Fitting an antibody to a helix of a bacterial HMA domain

How does an antibody grip a surface where oily and charged groups lie side by side? This site on a bacterial HMA domain-containing protein presents a helix bearing valine, proline and phenylalanine, then a run of acidic residues and the edge of a strand. A binder must cover the nonpolar parts while repaying any polar group it strips of water. Every structure and binding outcome here comes from computation, and none from measurement.

The target: MNDTLKFKTNIKCSSCVAKVTPFLDAEEGIKQWQVDTTTADKILTVETNGMTESEIKEAVEKLGFKIESV

The starting antibody Fv: VH: EVKLDETGGGLVQPGRPMKLSCVASGFTFSDYYFNWVRQSPEKGLEWVAQINQKIYNYETYYSDSVKGRFTISRDDSKSSVYLQMNNLRVEDMGIYYCTGPRMRDRYWGQGTSVTVSS VL: DVVMTQTPLSLPVSLGDQASISCRSSQSLDEDLAPSILRWYLQKPGQSPKVLIYKASKLESGVPDRFSGSGSGTDFTLKISRVEAEDLGVYFCSQTLGYSTTFGGGTKLEIK

The predicted pose of the binder on its target:
């Protein structure tokens, strides 16, 4: 069953989005994702296909970005 | 079924322009970014350009070899990606592929051939 | 600039042989991160490239288990345990960092 998860991040610009893109795209457990960089919270939205909240947070943190659950 | 279908290739003289098109189907086109990749016997596979989706203001990126000469664009209402190639050189010759969605690179079109010859 | 170096450039085999293809990246990434962006493709004559392996070791759907991938850091390997006729063609590796993808020069798997 797919879930939609949201996170506050500091992924604030297009170059930051580009940095995370090849890594998030490689994850089988992520069906779709996007970052809304136009708001203060820089919300990462993930439609999961089996990847947990903690796994997503770990993946983003390994890339040098801050992330917390909404 | 995801499909990408490139058209617009052919024979062109050096210095002249050519425009390629890629029509996509089988997924929500507006949710994804797209790339052009080309292939020649001399240089193999080379990434050419990328265009992002609307939420990232359709930002574009180019390899150094084409920057200033090529323009990638998209029309979400037609589920299409384009590559405007100006001032073509012999080294631009090859098969041009449209790729996406997502960077797992599952989906490549069949390619369209660009021949640059006087 | 990232460079992907493949060896060998040509790999002649008999059907049923084992085959091994190497891909080396000039990109320095954390050992855990480097496999995530590494893919292998097969291009058969007259066709576009098709993904065989993603994340360095994960088989794409429909790819036979005689294919395997391994490696980390800068050194990656694709292996075929018993080559079949449908496996002949040109193999490419790639890495994607940021907006751009860099491809290896290719390895032609062909009959002796």
């Amino acid at each position: 069953m797919n879930d939609t998860l949201k996170f506050k991040t500091n992924i604030k610009c297009s170059s930051c989005v580009a940095k995370v893109t090849p890594f998030l795209d490689a994850e089988e457990g992520i069906k779709q994702w996007q970052v809304d960089t136009t708001t203060a919270d820089k919300i990462l939205t993930v439609e999961t296909n089996g990847m947990t909240e903690s796994e997503i947070k770990e993946a983003v943190e390994k890339l040098g970005f801050k992330i917390e659950s909404v | 079924e995801v499909k990408l279908d490139e058209t617009g290739g052919g024979l062109v003289q050096p210095g002249r322009p050519m425009k390629l098109s890629c029509v996509a189907s089988g997924f929500t086109f507006s949710d994804y970014y797209f790339n052009w990749v080309r292939q020649s016997p001399e240089k193999g596979l080379e990434w050419v350009a990328q265009i992002n989706q609307k939420i990232y203001n359709y930002e574009t990126y180019y390899s150094d070899s084409v920057k200033g000469r090529f323009t990638i664009s998209r029309d979400d209402s037609k589920s299409s990606v384009y590559l405007q190639m100006n001032n073509l050189r012999v080294e631009d010759m090859g098969i041009y592929y449209c790729t996406g969605p997502r960077m797992r690179d599952r989906y490549w079109g069949q390619g369209t051939s660009v021949t640059v010859s006087s | 600039d990232v460079v992907m170096t493949q060896t060998p450039l040509s790999l002649p085999v008999s059907l049923g042989d084992q085959a091994s293809i190497s891909c080396r990246s000039s990109q320095s990434l954390d050992e855990d991160l480097a496999p995530s962006i590494l893919r292998w493709y097969l291009q058969k004559p007259g066709q576009s490239p098709k993904v065989l392996i993603y994340k360095a070791s994960k088989l794409e759907s429909g790819v036979p288990d005689r294919f395997s991938g391994s490696g980390s850091g800068t050194d990656f390997t694709l292996k075929i345990s018993r080559v079949e006729a449908e496996d002949l063609g040109v193999y490419f590796c790639s890495q994607t960092l940021g907006y751009s993808t860099t491809f290896g020069g290719g390895t032609k798997l062909e009959i002796k």

Numbering runs sequentially along each chain, and antibody residues are marked heavy or light. At the start, the heavy chain meets target S14, V17, T21, D25 and the strand around Q32 to V35. The light chain covers target P22, F23 and L63 and reaches E27, E28 and K62. Each variant is made from the current lead, initially this starting design, and compared with it.

1. Heavy M103, in CDR-H3, only grazes target D25, and light G98, in CDR-L3, only grazes target A18 and P22. True or false: heavy M103->L + light G98->E makes the antibody a weaker predicted binder? False, it is predicted to be stronger, and this variant becomes the current lead. The leucine rests against D25 and the glutamate against target A18 and K19, although light Y54 lies less snugly on target E28. Closer coverage of the helix probably helps, but the two mutations share the credit.

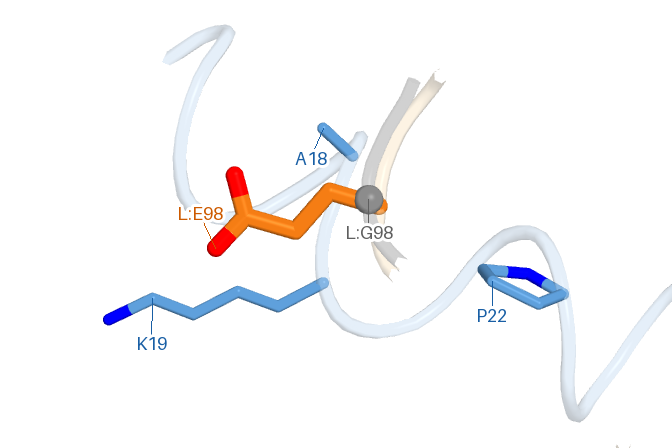
Light G98->E beside target A18, K19 and P22, with old side chains in gray, new ones in orange and target residues in blue. Each close-up shows one of several predicted models, with close polar atoms joined by dashes; a bond that most other predictions lack is treated as absent in the text.

2. Heavy R104, in CDR-H3, brushes target D25 and E28, while light D32, in CDR-L1, brushes target K62. Does heavy R104->Q + light D32->Y hurt predicted binding? Yes, badly, and the pair is discarded. The variant cannot be placed on the target with confidence. Each mutation removes a charge facing its opposite, so lost attraction is a plausible cause, though either or both could be responsible.

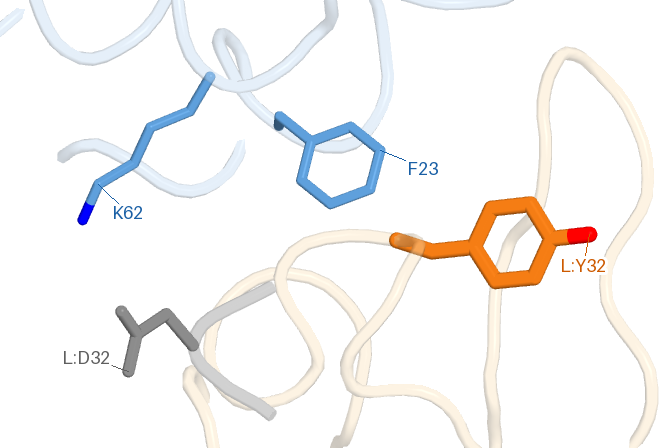
Light D32->Y near target F23 and K62, with the variant laid onto the earlier design's pose.

3. Heavy D31 and Y32, in CDR-H1, both make glancing contact with target Q32. Is predicted binding better after heavy D31->K + heavy Y32->F, or not? Not better; it is about the same, so the current lead stays. Both new side chains lean on Q32. That a charge reversal passes unnoticed here suggests this edge of the site is permissive.

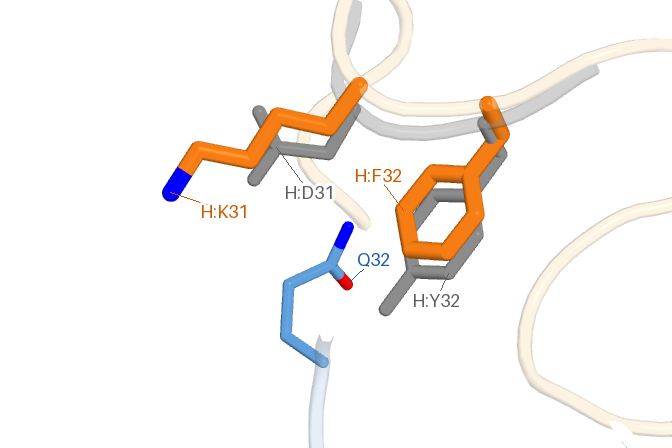
Heavy D31->K + heavy Y32->F beside target Q32.

4. Light Y54, a framework residue, hydrogen-bonds to target E28. Will the modelled target be bound less tightly after light Y54->F? No, about equally tightly, and the tyrosine is kept. Phenylalanine cannot make that bond, but its ring lies against E28. Water may serve the glutamate about as well as the hydroxyl does.

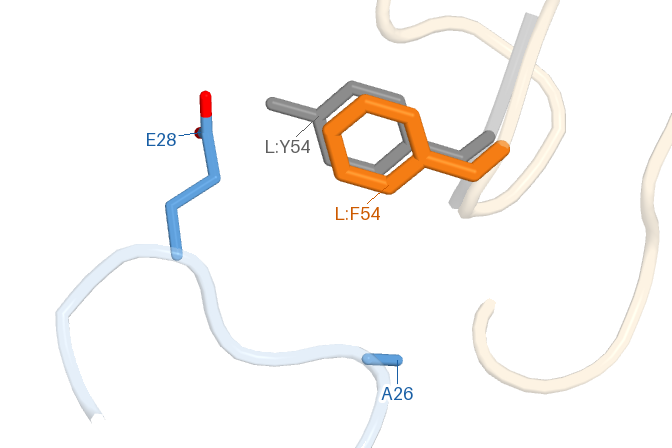
Light Y54->F beside target A26 and E28.

5. Light E98, acquired in the first variant, sits against target A18 and K19. What consequence does light E98->Q have for predicted binding? Essentially none, and the glutamate remains. Glutamine covers the same residues. Despite the neighbouring lysine, this position seems not to need a negative charge, since a neutral side chain of similar shape does as well.

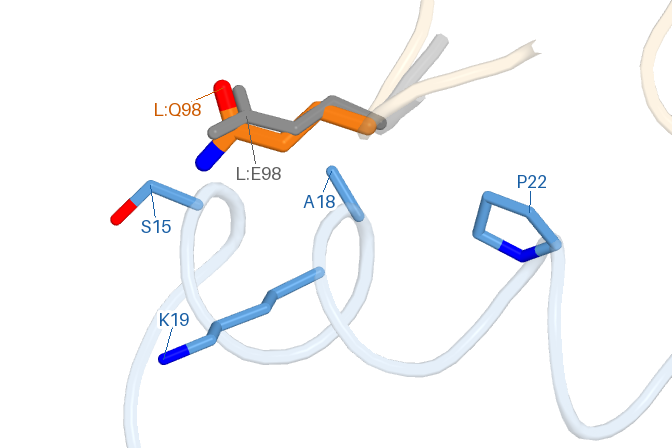
Light E98->Q among target S15, A18, K19 and P22.

6. Heavy N52, in CDR-H2, has no lasting contact with the target. True or false: heavy N52->Q weakens predicted binding? False, the prediction improves, and this variant is the new lead. The glutamine makes no lasting contact either, so the contacts do not explain the gain. An effect on the loop's shape is possible, but that is a guess.

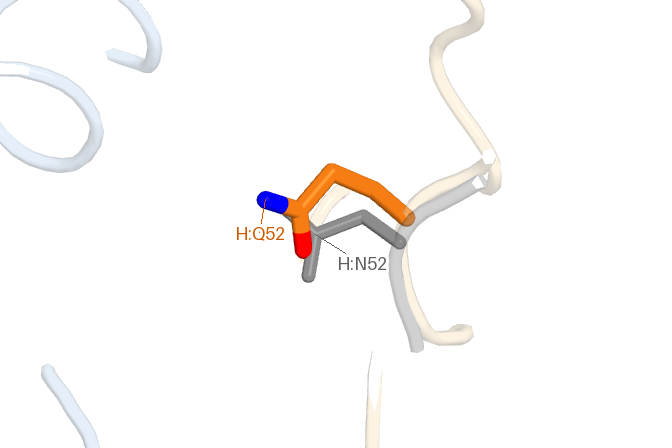
Heavy N52->Q, with no target residue close enough to be drawn.

7. Heavy R102, in CDR-H3, lies against target D25, forms a salt bridge with it, and hydrogen-bonds to the backbone of target L24 and I30. Does heavy R102->Y hurt predicted binding? Yes, it does, and the arginine stays. Tyrosine finds no stable hold on the target, and heavy E59 also loses its hydrogen bond to target S14. A carboxylate flanked by backbone carbonyls probably favors arginine's positive charge and spread of hydrogen-bond donors, which a phenol cannot match.

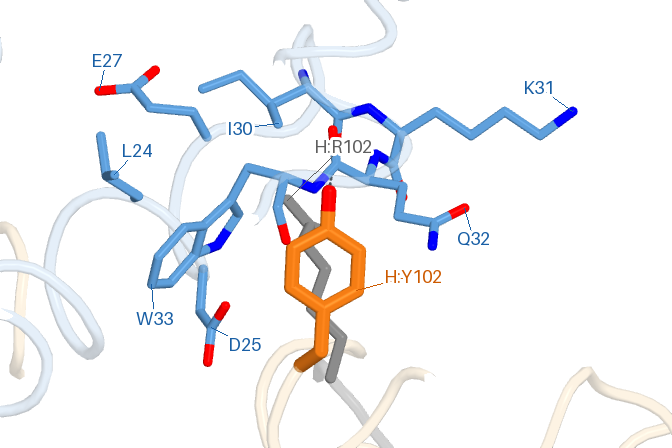
Heavy R102->Y near target L24, D25, E27, I30, K31, Q32 and W33.

8. In CDR-H2, heavy I55 skims target Q34, V35 and D36, while heavy Y56 covers target V17 and hydrogen-bonds to the backbone of V35. Is predicted binding better after heavy I55->F + heavy Y56->A, or not? Not; it is worse, and neither is kept. The phenylalanine spreads over target V17, W33, Q34 and V35, and the alanine's backbone bonds to target S14, which heavy E59 now touches without a hydrogen bond. The new ring apparently cannot replace a tyrosine that both covers V17 and anchors the strand, though the mutations are not separated here.

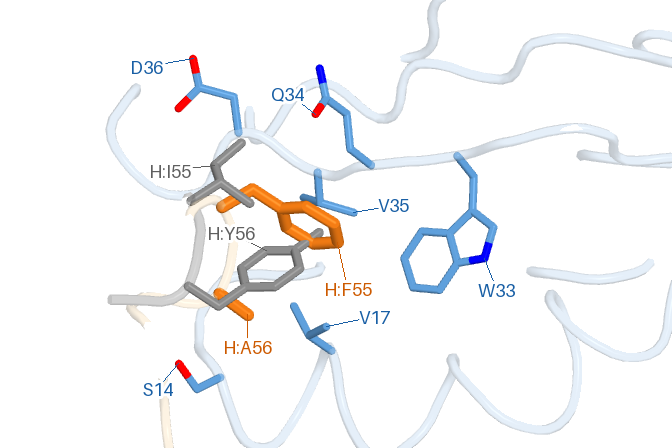
Heavy I55->F + heavy Y56->A near target S14, V17, W33, Q34, V35 and D36.

9. Heavy Y56 still holds target V17 and the V35 backbone in the current lead. Will the modelled target be bound less tightly after heavy Y56->G alone? Yes, far less tightly, so the tyrosine is retained. No reliable arrangement of the complex emerges. Losing both ring and hydroxyl is the likely cause. The previous variant may suffer less because its phenylalanine partly fills in, or because alanine leaves the loop less floppy than glycine does.

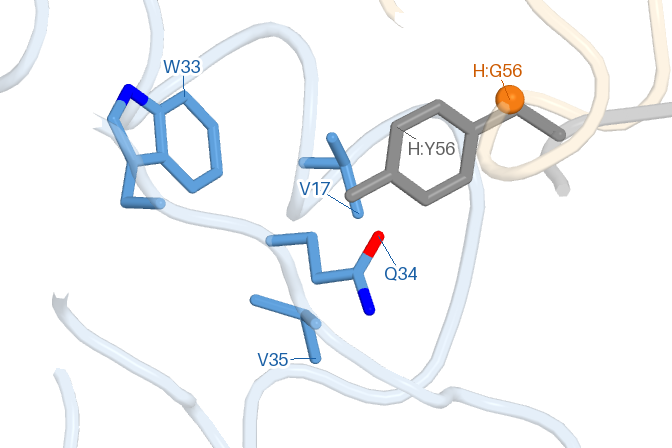
Heavy Y56->G near target V17, W33, Q34 and V35, with the variant laid onto the earlier design's pose.

10. In CDR-L1, light D32 just reaches target K62, and light I37 presses on target P22 and F23. What consequence does light D32->G + light I37->L have for predicted binding? It becomes much weaker, and the current lead stands. The variant's position on the target is too uncertain to read contacts from. This is another steep drop involving D32, which casts suspicion on losing its charge, but leucine's different branching could also spoil the fit.

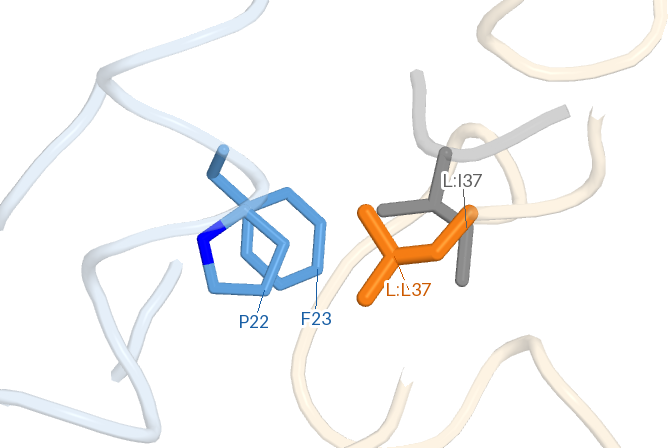
Light I37->L beside target P22 and F23.

11. Heavy Y32 now rests on target Q32, and light I37 on target P22 and F23. True or false: heavy Y32->D + light I37->W makes a weaker predicted binder? True, a far weaker one, and both are dropped. The aspartate falls out of contact, while the tryptophan keeps P22 and reaches target L63 but gives up F23. The bulky ring may not fit where isoleucine does, or the added negative charge may sit poorly near an acidic target.

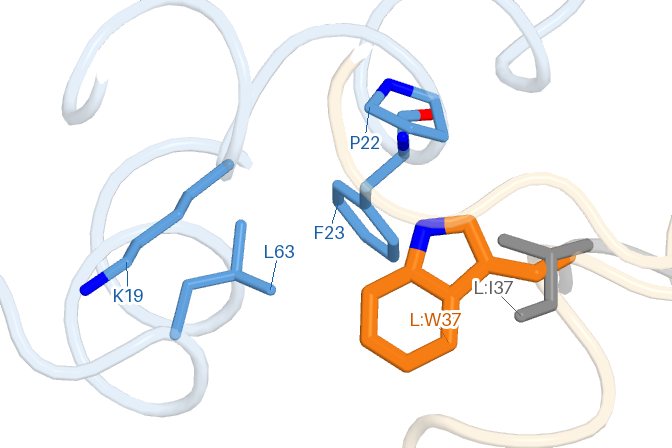
Light I37->W among target K19, P22, F23 and L63.

12. Heavy Y32 again starts against target Q32, while light E31, in CDR-L1, has no persistent partner on the target. Does heavy Y32->T + light E31->P hurt predicted binding? No, it helps, and the variant takes over as the current lead. Neither new residue holds the target, but heavy D31 gains a backbone hydrogen bond to Q32. Proline may stiffen its loop, or threonine may let CDR-H1 settle; the credit cannot be divided. Either way, the aromatic contact with Q32 appears dispensable.

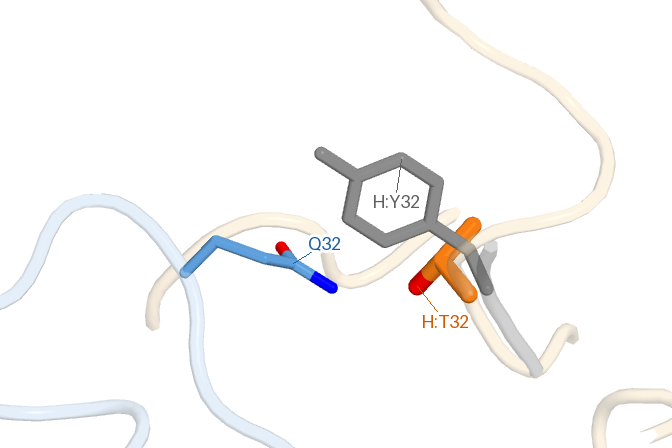
Heavy Y32->T near target Q32.

13. Heavy P101, in CDR-H3, makes no regular contact with the target. Is predicted binding better after heavy P101->I, or not? Better, yes, and the mutation is carried forward. Isoleucine itself only brushes target D25, but heavy R104 gains hydrogen bonds to the backbone of target D25 and E27. Meanwhile heavy D31 loses its bond to target Q32, and heavy E59 trades its bond to target S14 for simple contact. Removing proline's constraint probably lets the loop bring R104 into place.

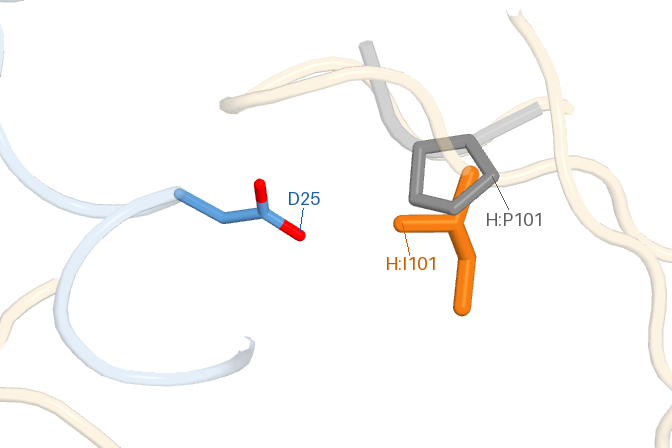
Heavy P101->I near target D25.

14. Light L33, in CDR-L1, nestles against target F23 and L63, and light Y99, in CDR-L3, grazes target A18. Will the modelled target be bound less tightly after light L33->W + light Y99->F? Yes, less tightly, so the current lead is unchanged. Tryptophan keeps leucine's partners and adds target A59 and K62, while phenylalanine still only grazes A18. Wider contact need not mean better fit: the large ring may crowd the patch, or the lost hydroxyl may matter within the antibody.

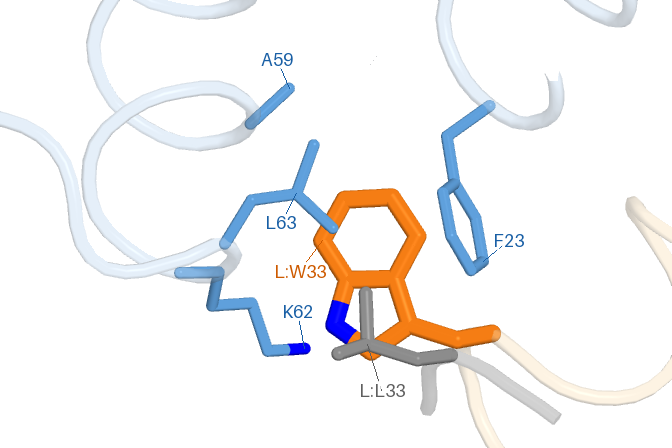
Light L33->W among target F23, A59, K62 and L63.

15. Light S36, in CDR-L1, lies against target F23. What consequence does light S36->T have for predicted binding? Practically none, and the serine stays. Threonine meets the same ring, so there seems to be room for an extra methyl group but little reward for it.

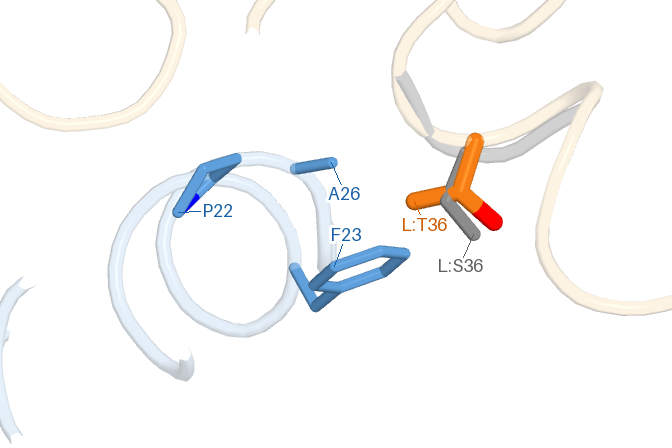
Light S36->T near target P22, F23 and A26.

The best design overall is variant 13, carrying heavy Y32->T + N52->Q + P101->I + M103->L and light E31->P + G98->E. Its predicted binding is far better than the starting design's, and its interface is modelled with confidence.

Its sequence: VH: EVKLDETGGGLVQPGRPMKLSCVASGFTFSDTYFNWVRQSPEKGLEWVAQIQQKIYNYETYYSDSVKGRFTISRDDSKSSVYLQMNNLRVEDMGIYYCTGIRLRDRYWGQGTSVTVSS VL: DVVMTQTPLSLPVSLGDQASISCRSSQSLDPDLAPSILRWYLQKPGQSPKVLIYKASKLESGVPDRFSGSGSGTDFTLKISRVEAEDLGVYFCSQTLEYSTTFGGGTKLEIK

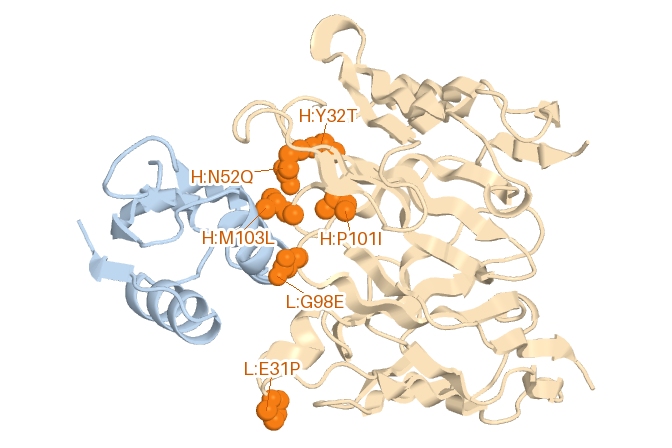
The whole final complex, with the target in pale blue, the antibody in pale orange and side chains that differ from the start as orange spheres.

So what does this target want? On the heavy side, the predictions favor a tyrosine at heavy 56, covering target V17 and bonding to the V35 backbone, with heavy I55 against target Q34 and heavy Y33 spanning target T21 and D25. They also favor arginine in CDR-H3 facing the acidic stretch. Heavy R102 plays that part early on, while in the final model heavy R104 dominates, bonding to the backbone of target D25, E27 and I30.

On the light side, the favored design places medium-sized aliphatic side chains at light 33 and 37 against target F23, with L33 also reaching L63, a small residue at light 36, and light T96 on target P22. Opposite charges line the rim: light D32 pairs with target K62, light K55 with E27 and E28, and light K58 with E28. Glutamate or glutamine suits light 98, and tyrosine or phenylalanine suits light 54.

The predictions argue against stripping heavy Y56 or putting tyrosine in place of heavy R102. Less certainly, because these changes come only in pairs, they discourage removing the charges of heavy R104 or light D32, reshaping light I37, or putting tryptophan at light 33. They also reward attention to loop residues with little or no target contact, such as glutamine at heavy 52 and isoleucine at heavy 101.